The target was VRR-NUC domain-containing protein, for which an 88-residue minibinder was designed.

Target sequence: MARSSRLESGFQDRLIESLKALFPGCMVFKMDQIQGLPDLLILYGEKWASLECKRSATAKKRPNQDYYVEKMNDMSFSRFVCPENKEEVLNELQQAFQP
Starting binder sequence: GEEEFSEEELEEVRKEILEQAKEYMEENKDKIDKFIERIVKIQKKKGRKIKKKNRFGGAFNILFLIFGDEFDEFVEELKKIRDEVKKQ

Folding the sequences together gives this model.
């Protein structure tokens, strides 16, 4: 009997798998227990990024989530990510992570 | 302020990050030194892409926000794990 029907947690896990495949040797920290901080912090080489997972492109962005994503994107790379934009975000992240 | 995270929430995230870092090092023994070096650079608050006028310091501060006064202890714990993993 499947107890987990939450697509968001499954999406996050699959996103982490995609990150590890695209960026071998990266480290991904889950920060989703702190409200407001992006769900994932990624370290790769001398670079870092953060990603906030949303169930969909239309999911509501809470004000402090917007604040931290904007702040962290100004410093490095940070994006809201959902199934609809995952490919685009990962392509942009690949460019941001190039030497 | 009132937008600050509770100490219980921070303690849980610190524990998870430490556990995740330990797993990374055990699975990526050949990359441990580079990983520690990156964390030490964050500890020193160095980064050309960080706005140096901002005392808060951007991405360095996400780890400082999480760990606070315990960040130095976190780094020392990582070094201990490195030494243990390398001994094997």
């Amino acid at each position: 009997m499947a107890r987990s029907s939450r697509l968001e947690s499954g999406f996050q896990d699959r996103l982490i798998e995609s990150l590890k495949a695209l960026f071998p040797g990266c480290m991904v920290f889950k920060m989703d227990q702190i409200q407001g901080l992006p769900d994932l912090l990624i370290l790769y080489g001398e670079k870092w990024a953060s990603l906030e997972c949303k169930r969909s492109a239309t999911a509501k962005k809470r004000p402090n989530q917007d604040y931290y994503v904007e702040k962290m994107n100004d410093m490095s790379f940070s994006r809201f990510v959902c199934p609809e934009n995952k490919e685009e975000v990962l392509n942009e992240l690949q460019q941001a992570f190039q030497p | 302020g009132e937008e600050e995270f509770s100490e219980e929430e921070l303690e849980e995230v610190r524990k998870e990050i430490l556990e995740q870092a330990k797993e990374y090092m055990e699975e990526n023994k050949d990359k441990i030194d580079k990983f520690i070096e990156r964390i030490v650079k964050i500890q020193k608050k160095k980064g050309r892409k960080i706005k140096k006028k901002n005392r808060f310091g951007g991405a360095f501060n996400i780890l400082f926000l999480i760990f606070g006064d315990e960040f130095d202890e976190f780094v020392e714990e990582l070094k201990k794990i490195r030494d243990e993993v390398k001994k094997q």

No measured affinities support what follows: the structures and the binding outcomes alike are computed predictions.

### Mutant 1: Ile17Asp/Ile62Phe

The starting design served as the first current lead. Its Ile17, on helix 1, lay against target Phe29, and its Ile62, on helix 3, lay against target Leu41. The mutations gave the first position a negative charge and the second a larger aromatic ring. In silico, the double mutant underperformed the current lead, which was retained. Neither new side chain was placed reliably enough to assign contacts. A charged Asp17 probably suited the nonpolar surface of Phe29 poorly, but the separate effect of Phe62 is unknown.

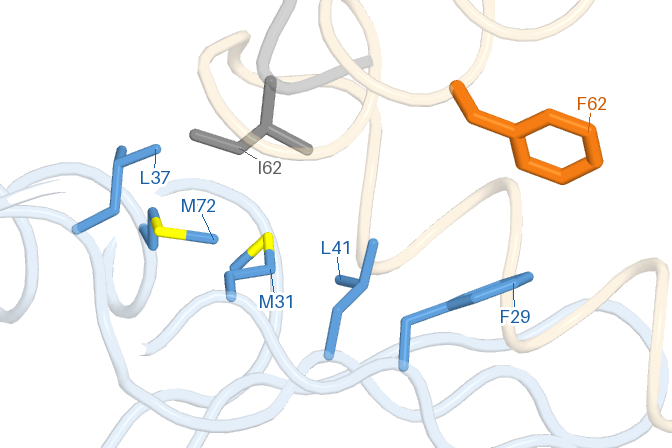
Close-up of Ile62Phe, with the old side chain in gray, the new one in orange and target residues Phe29, Met31, Leu37, Leu41 and Met72 in blue. Dashes in these pictures mark polar contacts in a single prediction; some don't hold up in repeat predictions, and the text doesn't count them.

### Mutant 2: Glu12Asp/Glu16Lys/Ala21Leu

All three mutations fell on helix 1. Glu12 made only marginal contact with target Gln33. Glu16 hydrogen-bonded to Gln33 but sat near the like-charged Asp32, and Ala21 lightly touched Met27 and Phe29. The mutant performed on par with the current lead in silico and was not carried forward. The binding pose shifted. Asp12 now contacted Ile34, Lys16 kept the hydrogen bond to Gln33 and also met Ile34, and Leu21 rested more fully on Met27 and Phe29. Lys16 relieved the charge clash with Asp32, yet these local gains brought no predicted advantage overall.

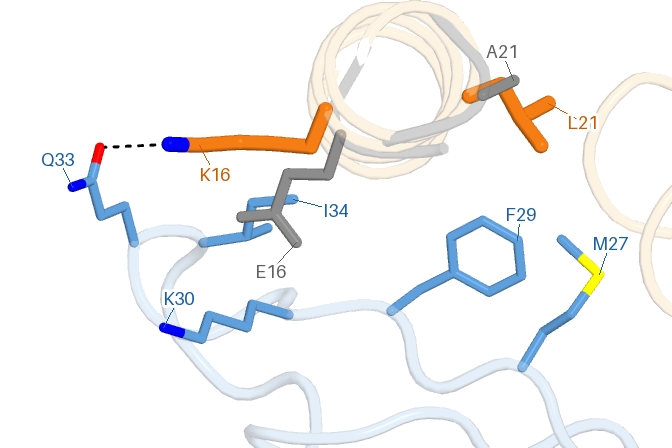
Close-up of Glu16Lys and Ala21Leu, with target residues Met27, Phe29, Lys30, Gln33 and Ile34.

### Mutant 3: Lys29Ile/Leu63Phe

Lys29, on helix 2, and Leu63, on helix 3, had no lasting contact with the target. Both mutations introduced hydrophobic side chains, one of them aromatic. This mutant outperformed its predecessor in silico and became the current lead. Phe63 now lay against target Leu43, while Ile29 still touched nothing on the target. The larger nonpolar surface of Phe63 may have helped, although the two mutations were not separated.

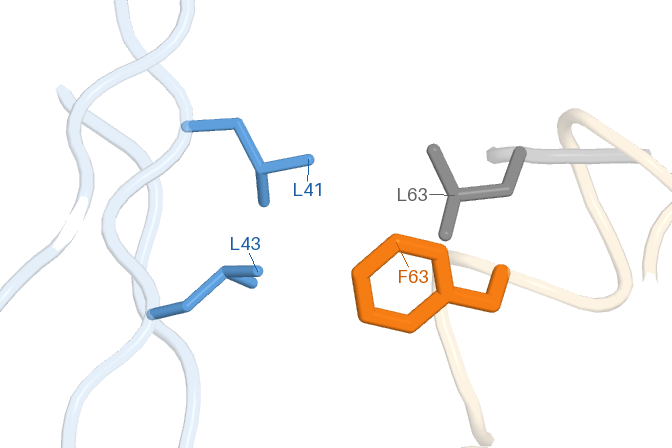
Close-up of Leu63Phe, with target residues Leu41 and Leu43.

### Mutant 4: Ile66His

Ile66, on helix 3, made slight contact with target Met31. A single mutation replaced this hydrophobic side chain with a more polar, ring-bearing histidine. The mutant underperformed the current lead by a wide margin in silico, and the lead stood. The position of His66 could not be predicted with confidence, so its contacts are unknown. A likely reason is that histidine was too polar for a place beside methionine.

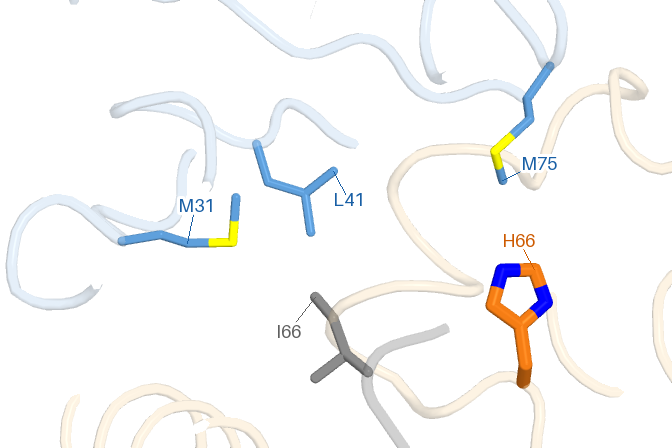
Close-up of Ile66His, with target residues Met31, Leu41 and Met75.

### Mutant 5: Glu16Lys/Phe56Tyr

In the current lead, Glu16 on helix 1 lay against target Gln33, and Phe56, in the loop before helix 3, lay against target Lys71. The mutations reversed the charge at the first position and added a hydroxyl group at the second. The pair underperformed in silico and was dropped. In a shifted pose, Lys16 moved to Ile34. Tyr56 met Ala96, and its backbone hydrogen-bonded to Ser76. The backbones of Ala59 and target Glu46 also became hydrogen-bonded, but the bond from the Glu3 backbone to Tyr68 disappeared. This mixture of gains and losses does not clearly explain the result.

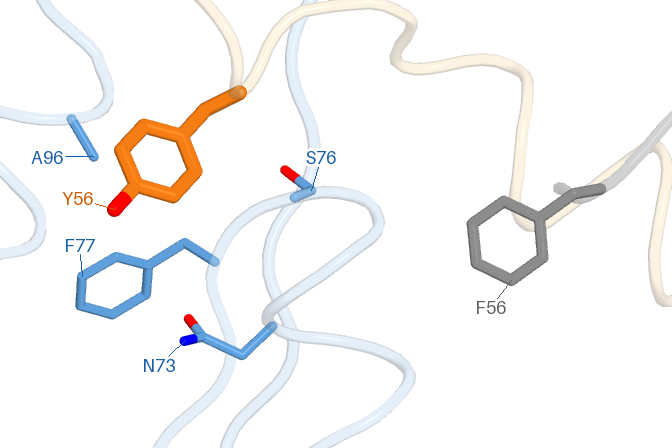
Close-up of Phe56Tyr, with target residues Asn73, Ser76, Phe77 and Ala96.

### Mutant 6: Lys31Asn

Lys31, on helix 2, had no steady contact with the target. Its replacement by asparagine removed a positive charge and shortened the side chain. Alone, this mutation outperformed the current lead in silico and was carried forward. Asn31 made no steady target contact either, so the interface offers no direct explanation for the improvement.

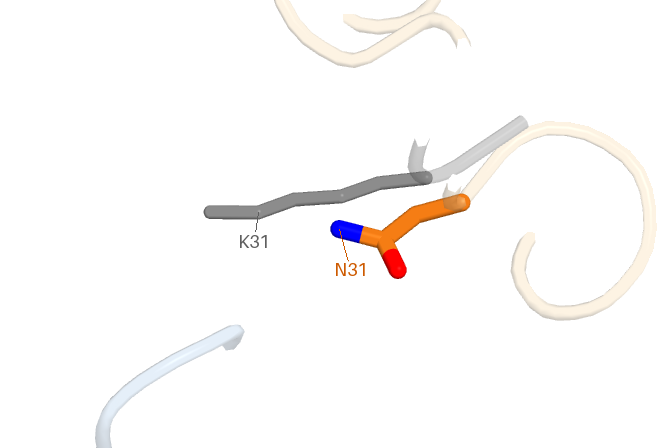
Close-up of Lys31Asn, with no target residue near enough to be drawn.

### Mutant 7: Val13Ala

Val13, on helix 1, rested against target Ile34 and Leu37. The mutation to alanine kept the position nonpolar but made it smaller. The mutant outperformed the current lead in silico and took its place. Ala13 itself only grazed Ile34 and Leu37. Elsewhere, Glu16 contacted Ile34, Tyr24 hydrogen-bonded to the backbone of Gly25, and Ile50 met Met75, while Phe35 lost Phe29. The smaller side chain may have let its surroundings fit more closely, with these other contacts outweighing what was lost.

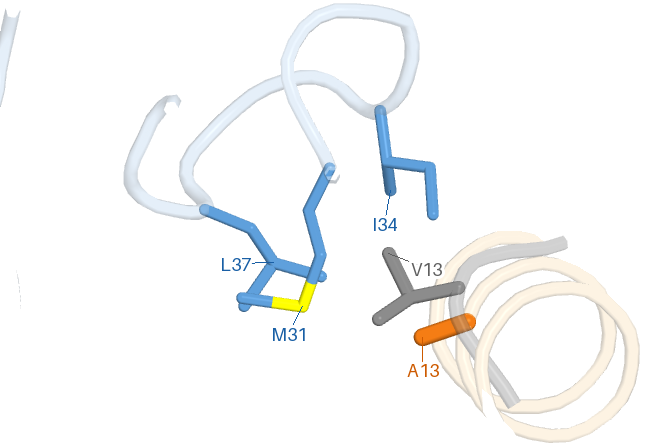
Close-up of Val13Ala, with target residues Met31, Ile34 and Leu37.

### Mutant 8: Ile42Asn/Ala59Trp/Asn61Ile

Ile42, on helix 2, lay among target Leu43, Glu46, Lys47 and Trp48. On helix 3, Ala59 lightly touched Met75 and Asn61 contacted Trp48. The triple mutant fell far short of the current lead in silico and was abandoned. The pose shifted, and neither Asn42 nor Trp59 held a steady target contact, although Ile61 reached Met75. Phe5 lost Gly36, and Arg38 lost its hydrogen bond to the Gly25 backbone. Putting a polar asparagine at a largely hydrophobic contact probably hurt, but the mutations cannot be ranked individually.

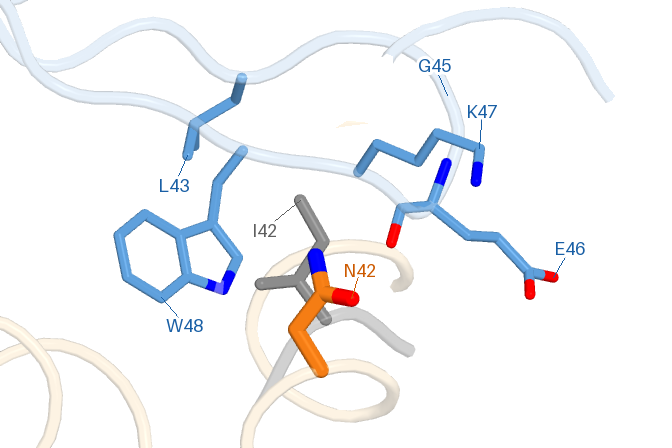
Close-up of Ile42Asn, with target residues Leu43, Gly45, Glu46, Lys47 and Trp48.

### Mutant 9: Phe56Glu/Phe64Lys

By now, loop residue Phe56 contacted target Tyr67, Tyr68, Lys71, Met72 and Met75. Phe64, on helix 3, had no steady target contact. Both aromatic residues were exchanged for charged ones. The mutant underperformed in silico, leaving the current lead unchanged. Neither Glu56 nor Lys64 settled against the target, and contacts from Arg38 to Leu43 and from Ile42 to Lys47 also vanished. Loss of the broad Phe56 contact is one plausible cause, but the contribution of Phe64Lys remains unresolved.

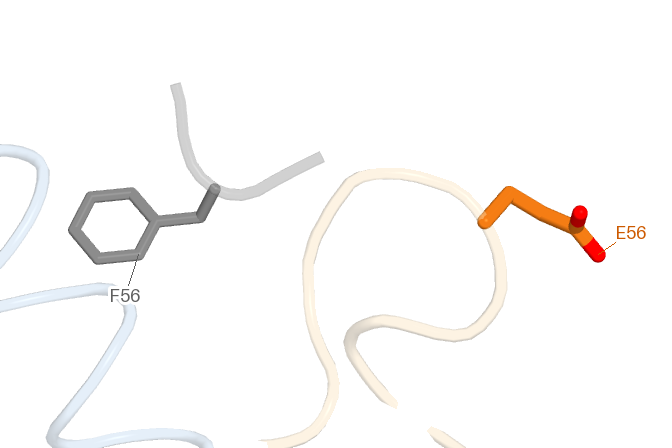
Close-up of Phe56Glu, with no target residue near enough to be drawn.

### Mutant 10: Phe56Glu/Phe60Tyr/Val85Ile

Phe56 again gave way to glutamate, this time alongside two conservative mutations. Phe60, on helix 3, barely reached target Met75, and Val85, on helix 4, had no steady target contact. This combination outperformed the current lead in silico and replaced it. In the shifted pose, Glu56 hydrogen-bonded to Tyr67 and lay against Lys71, whereas Tyr60 and Ile85 had no steady target contact. Phe5 and Ala13 gained Ile34, while Glu12 and Glu16 lost it. Attraction between Glu56 and the oppositely charged Lys71 may have contributed, though Phe56Glu had not sufficed in its earlier pairing.

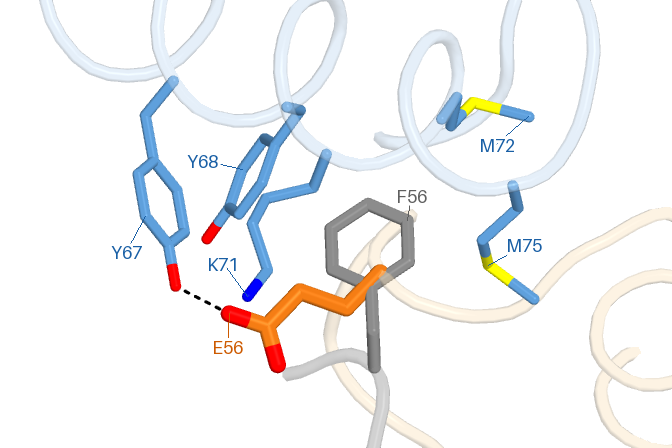
Close-up of Phe56Glu, with target residues Tyr67, Tyr68, Lys71, Met72 and Met75.

### Mutant 11: Tyr24Trp

Tyr24, on helix 1, contacted target Gly25, Cys26 and Met27 and hydrogen-bonded to the Gly25 backbone. The mutation substituted a larger aromatic side chain. In silico, the mutant matched the current lead without displacing it. Trp24 kept Met27 and hydrogen-bonded to the Cys26 backbone instead. The pose shifted, with Phe5 exchanging Ile34 for Tyr68. Both residues are aromatic and able to hydrogen-bond, which may explain the similar outcomes.

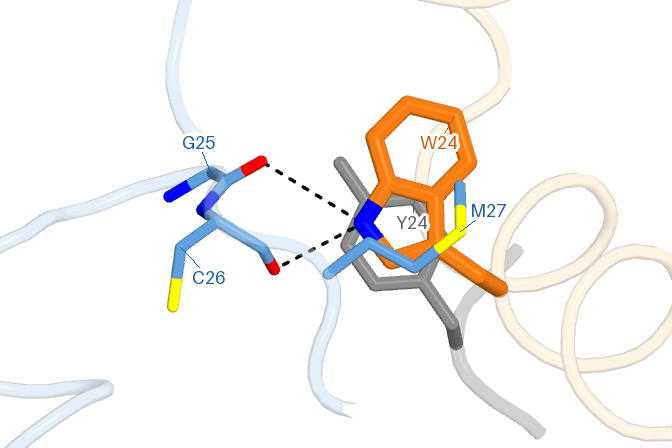
Close-up of Tyr24Trp, with target residues Gly25, Cys26 and Met27.

### Mutant 12: Phe5Leu/Gln20Asp/Lys41Tyr

Phe5, near the N-terminus, contacted target Ile34, Gln35 and Leu37. Gln20, on helix 1, hydrogen-bonded to the Lys30 backbone, and Lys41, on helix 2, formed a salt bridge with Glu46. The triple mutant underperformed by a wide margin in silico and was discarded. Leu5 touched Leu37 and Tyr68, with a backbone hydrogen bond to Tyr68, but Asp20 and Tyr41 made only faint contact with their former partners. Loss of the salt bridge is a likely contributor, not an isolated cause.

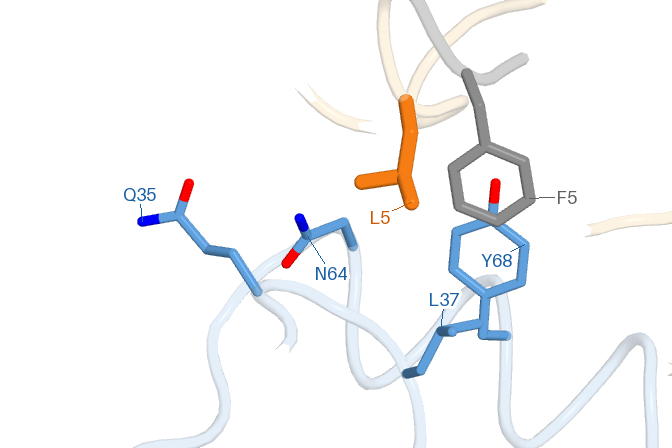
Close-up of Phe5Leu, with target residues Gln35, Leu37, Asn64 and Tyr68.

### Mutant 13: Glu11Lys

Glu11, on helix 1, had no steady target contact. The mutation reversed its charge. The mutant was level with the current lead in silico, and the lead was kept. Lys11 likewise made no steady contact, consistent with a position that has little direct role at the interface.

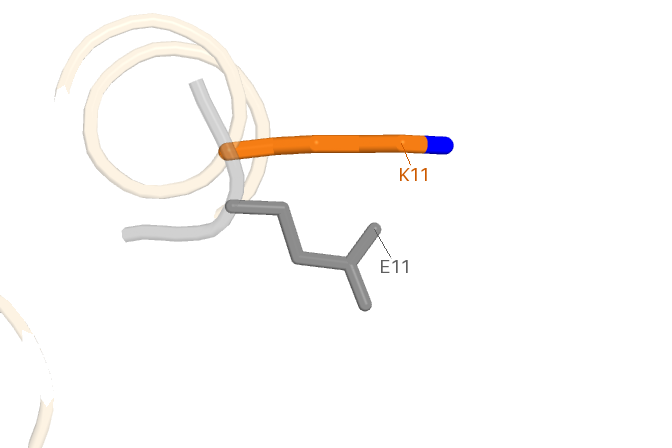
Close-up of Glu11Lys, with no target residue near enough to be drawn.

### Mutant 14: Lys45Ser/Asn61Glu/Lys87Ser

Lys45 on helix 2, Asn61 on helix 3 and Lys87 on helix 4 all lacked steady target contacts. The mutations removed two positive charges and added a negative one. Together they outperformed the current lead in silico and were carried forward. Glu61 came just within reach of target Lys71 and Met75, while neither serine engaged the target. The pose shifted: Phe5 gained Tyr68, and Glu12 and Glu16 gained Gln33, but Ala59 lost Leu41 and Ile62 lost Met31 and Pro38. Opposite charges on Glu61 and Lys71 may have helped, although the contact was slight.

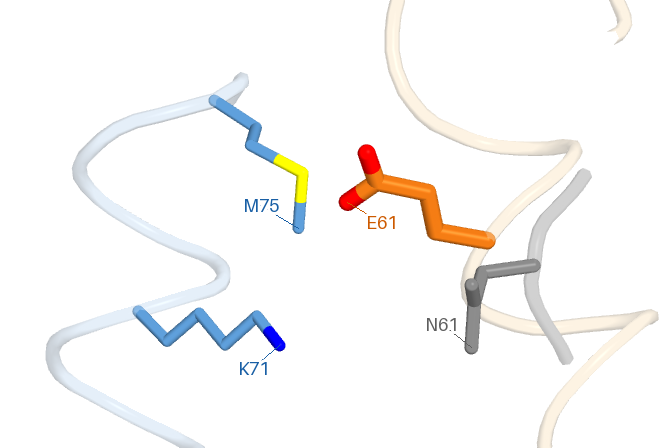
Close-up of Asn61Glu, with target residues Lys71 and Met75.

### Mutant 15: Ala13Leu/Asn31Glu/Phe63Leu

Ala13, on helix 1, contacted target Gln33 and Ile34. Asn31, on helix 2, grazed Gly25, and Phe63, on helix 3, lay against Phe29 and Leu41. The triple mutant was far inferior to the current lead in silico and was rejected. Leu13 met Met31 and Ile34, Glu31 lost its faint contact, and Leu63 touched only Leu43. Arg38 also lost its hydrogen bond to the Glu46 backbone. The bulkier Leu13 and the loss of the aromatic ring at position 63 are both plausible causes.

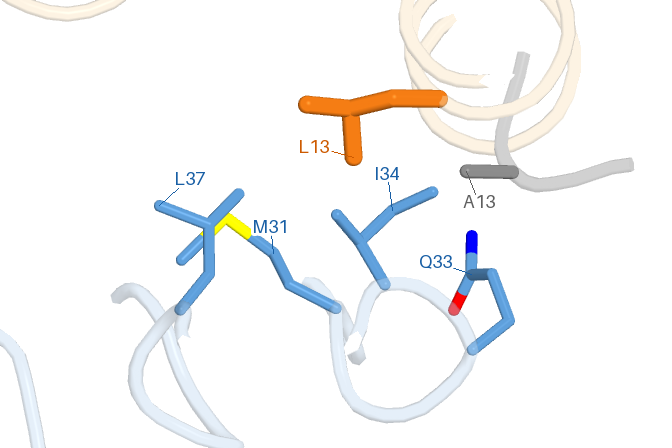
Close-up of Ala13Leu, with target residues Met31, Gln33, Ile34 and Leu37.

### Mutant 16: Gly1Ile/Asn54Tyr/Ala59Ile

Gly1, at the N-terminus, had no steady target contact. Loop residue Asn54 barely met Lys47, and Ala59, on helix 3, lay against Trp48. The mutant performed about as well as the current lead in silico, so the lead remained. Ile1 brushed Tyr67, the Tyr54 backbone hydrogen-bonded to Lys47, and Ile59 contacted both Leu41 and Trp48. However, Ile42 lost Leu43, Ile62 lost Trp48 and Ile66 lost Met31. The added nonpolar surface may have been offset by these losses.

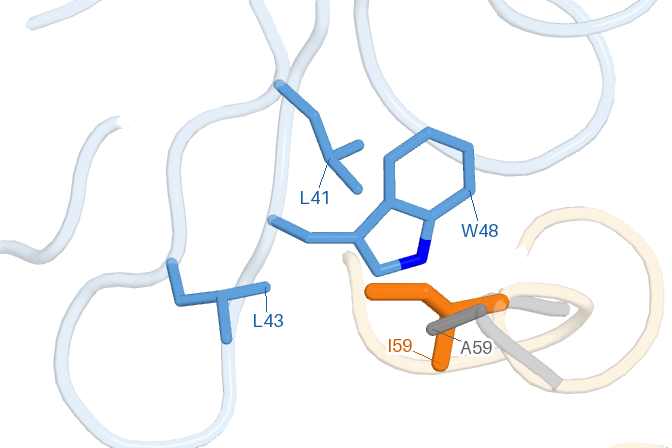
Close-up of Ala59Ile, with target residues Leu41, Leu43 and Trp48.

### Mutant 17: Asn31Leu/Asn54Arg/Ile62Val

Asn31 and Asn54 made only faint contact with target Gly25 and Lys47, respectively, while Ile62, on helix 3, lay against Trp48 and Met72. The triple mutant underperformed the current lead by a wide margin in silico and was not adopted. Leu31 rested on Gly25, Arg54 had no steady contact, and Val62 touched Met31 instead of its former partners. Losses elsewhere included the Arg38 hydrogen bond to the Glu46 backbone. The shorter Val62 and the like charges of Arg54 and Lys47 may both have been unfavorable.

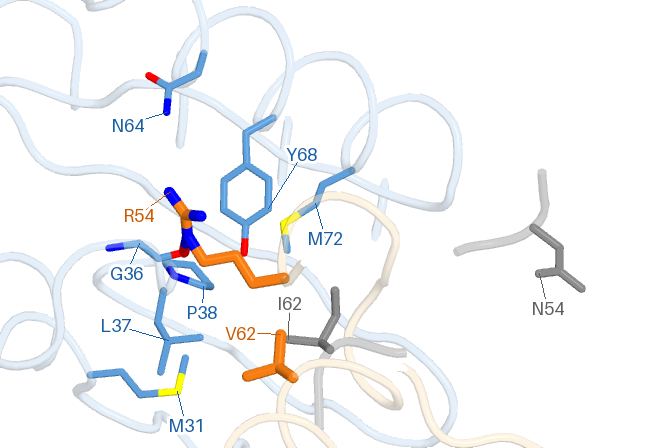
Close-up of Ile62Val and Asn54Arg, with target residues Met31, Gly36, Leu37, Pro38, Asn64, Tyr68 and Met72.

### The final design

Mutant 14 remained the overall best and outperformed the starting design by a wide margin in silico.

Final binder sequence: GEEEFSEEELEEARKEILEQAKEYMEENIDNIDKFIERIVKIQKSKGRKIKKKNREGGAYEIFFLIFGDEFDEFVEELKKIRDEIKSQ

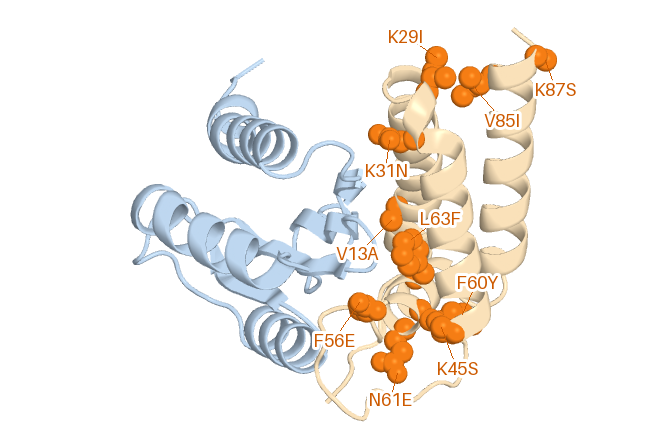
The whole final complex, with the target in pale blue, the binder in pale orange and the side chains that differ from the start shown as orange spheres.

### What this target wants from a binder

The predictions favor a largely hydrophobic interface edged with selected polar contacts. On helix 1, Ile17 faced target Phe29, and position 13 favored small alanine over valine; leucine there appeared only in a poor combination. Position 24 suited an aromatic residue that can hydrogen-bond to the target backbone, with tyrosine and tryptophan about equal.

On helix 2, Ile42 covered Leu43, Arg38 hydrogen-bonded to the backbones of Gly45 and Glu46, and Lys41 paired with Glu46. On helix 3, nonpolar side chains were favored at 62, 63 and 66, where they met Trp48, Met72, Phe29, Leu41, Met31 and Ile34. The clearest warning was against histidine at 66, tested alone. The preferences for isoleucine at 62 and phenylalanine at 63 are less certain because those mutations were always combined with others.

Glutamate at 56 remains context-dependent: it featured in both a better and a worse combination, and in the final model it lay near Glu46 and Lys47 rather than Lys71. Asparagine was favored over lysine at 31, for reasons the contacts do not reveal. Overall, the predictions advise against placing polar groups in the hydrophobic core, giving up the Lys41 salt bridge, or assuming that more bulk or more contacts will improve binding.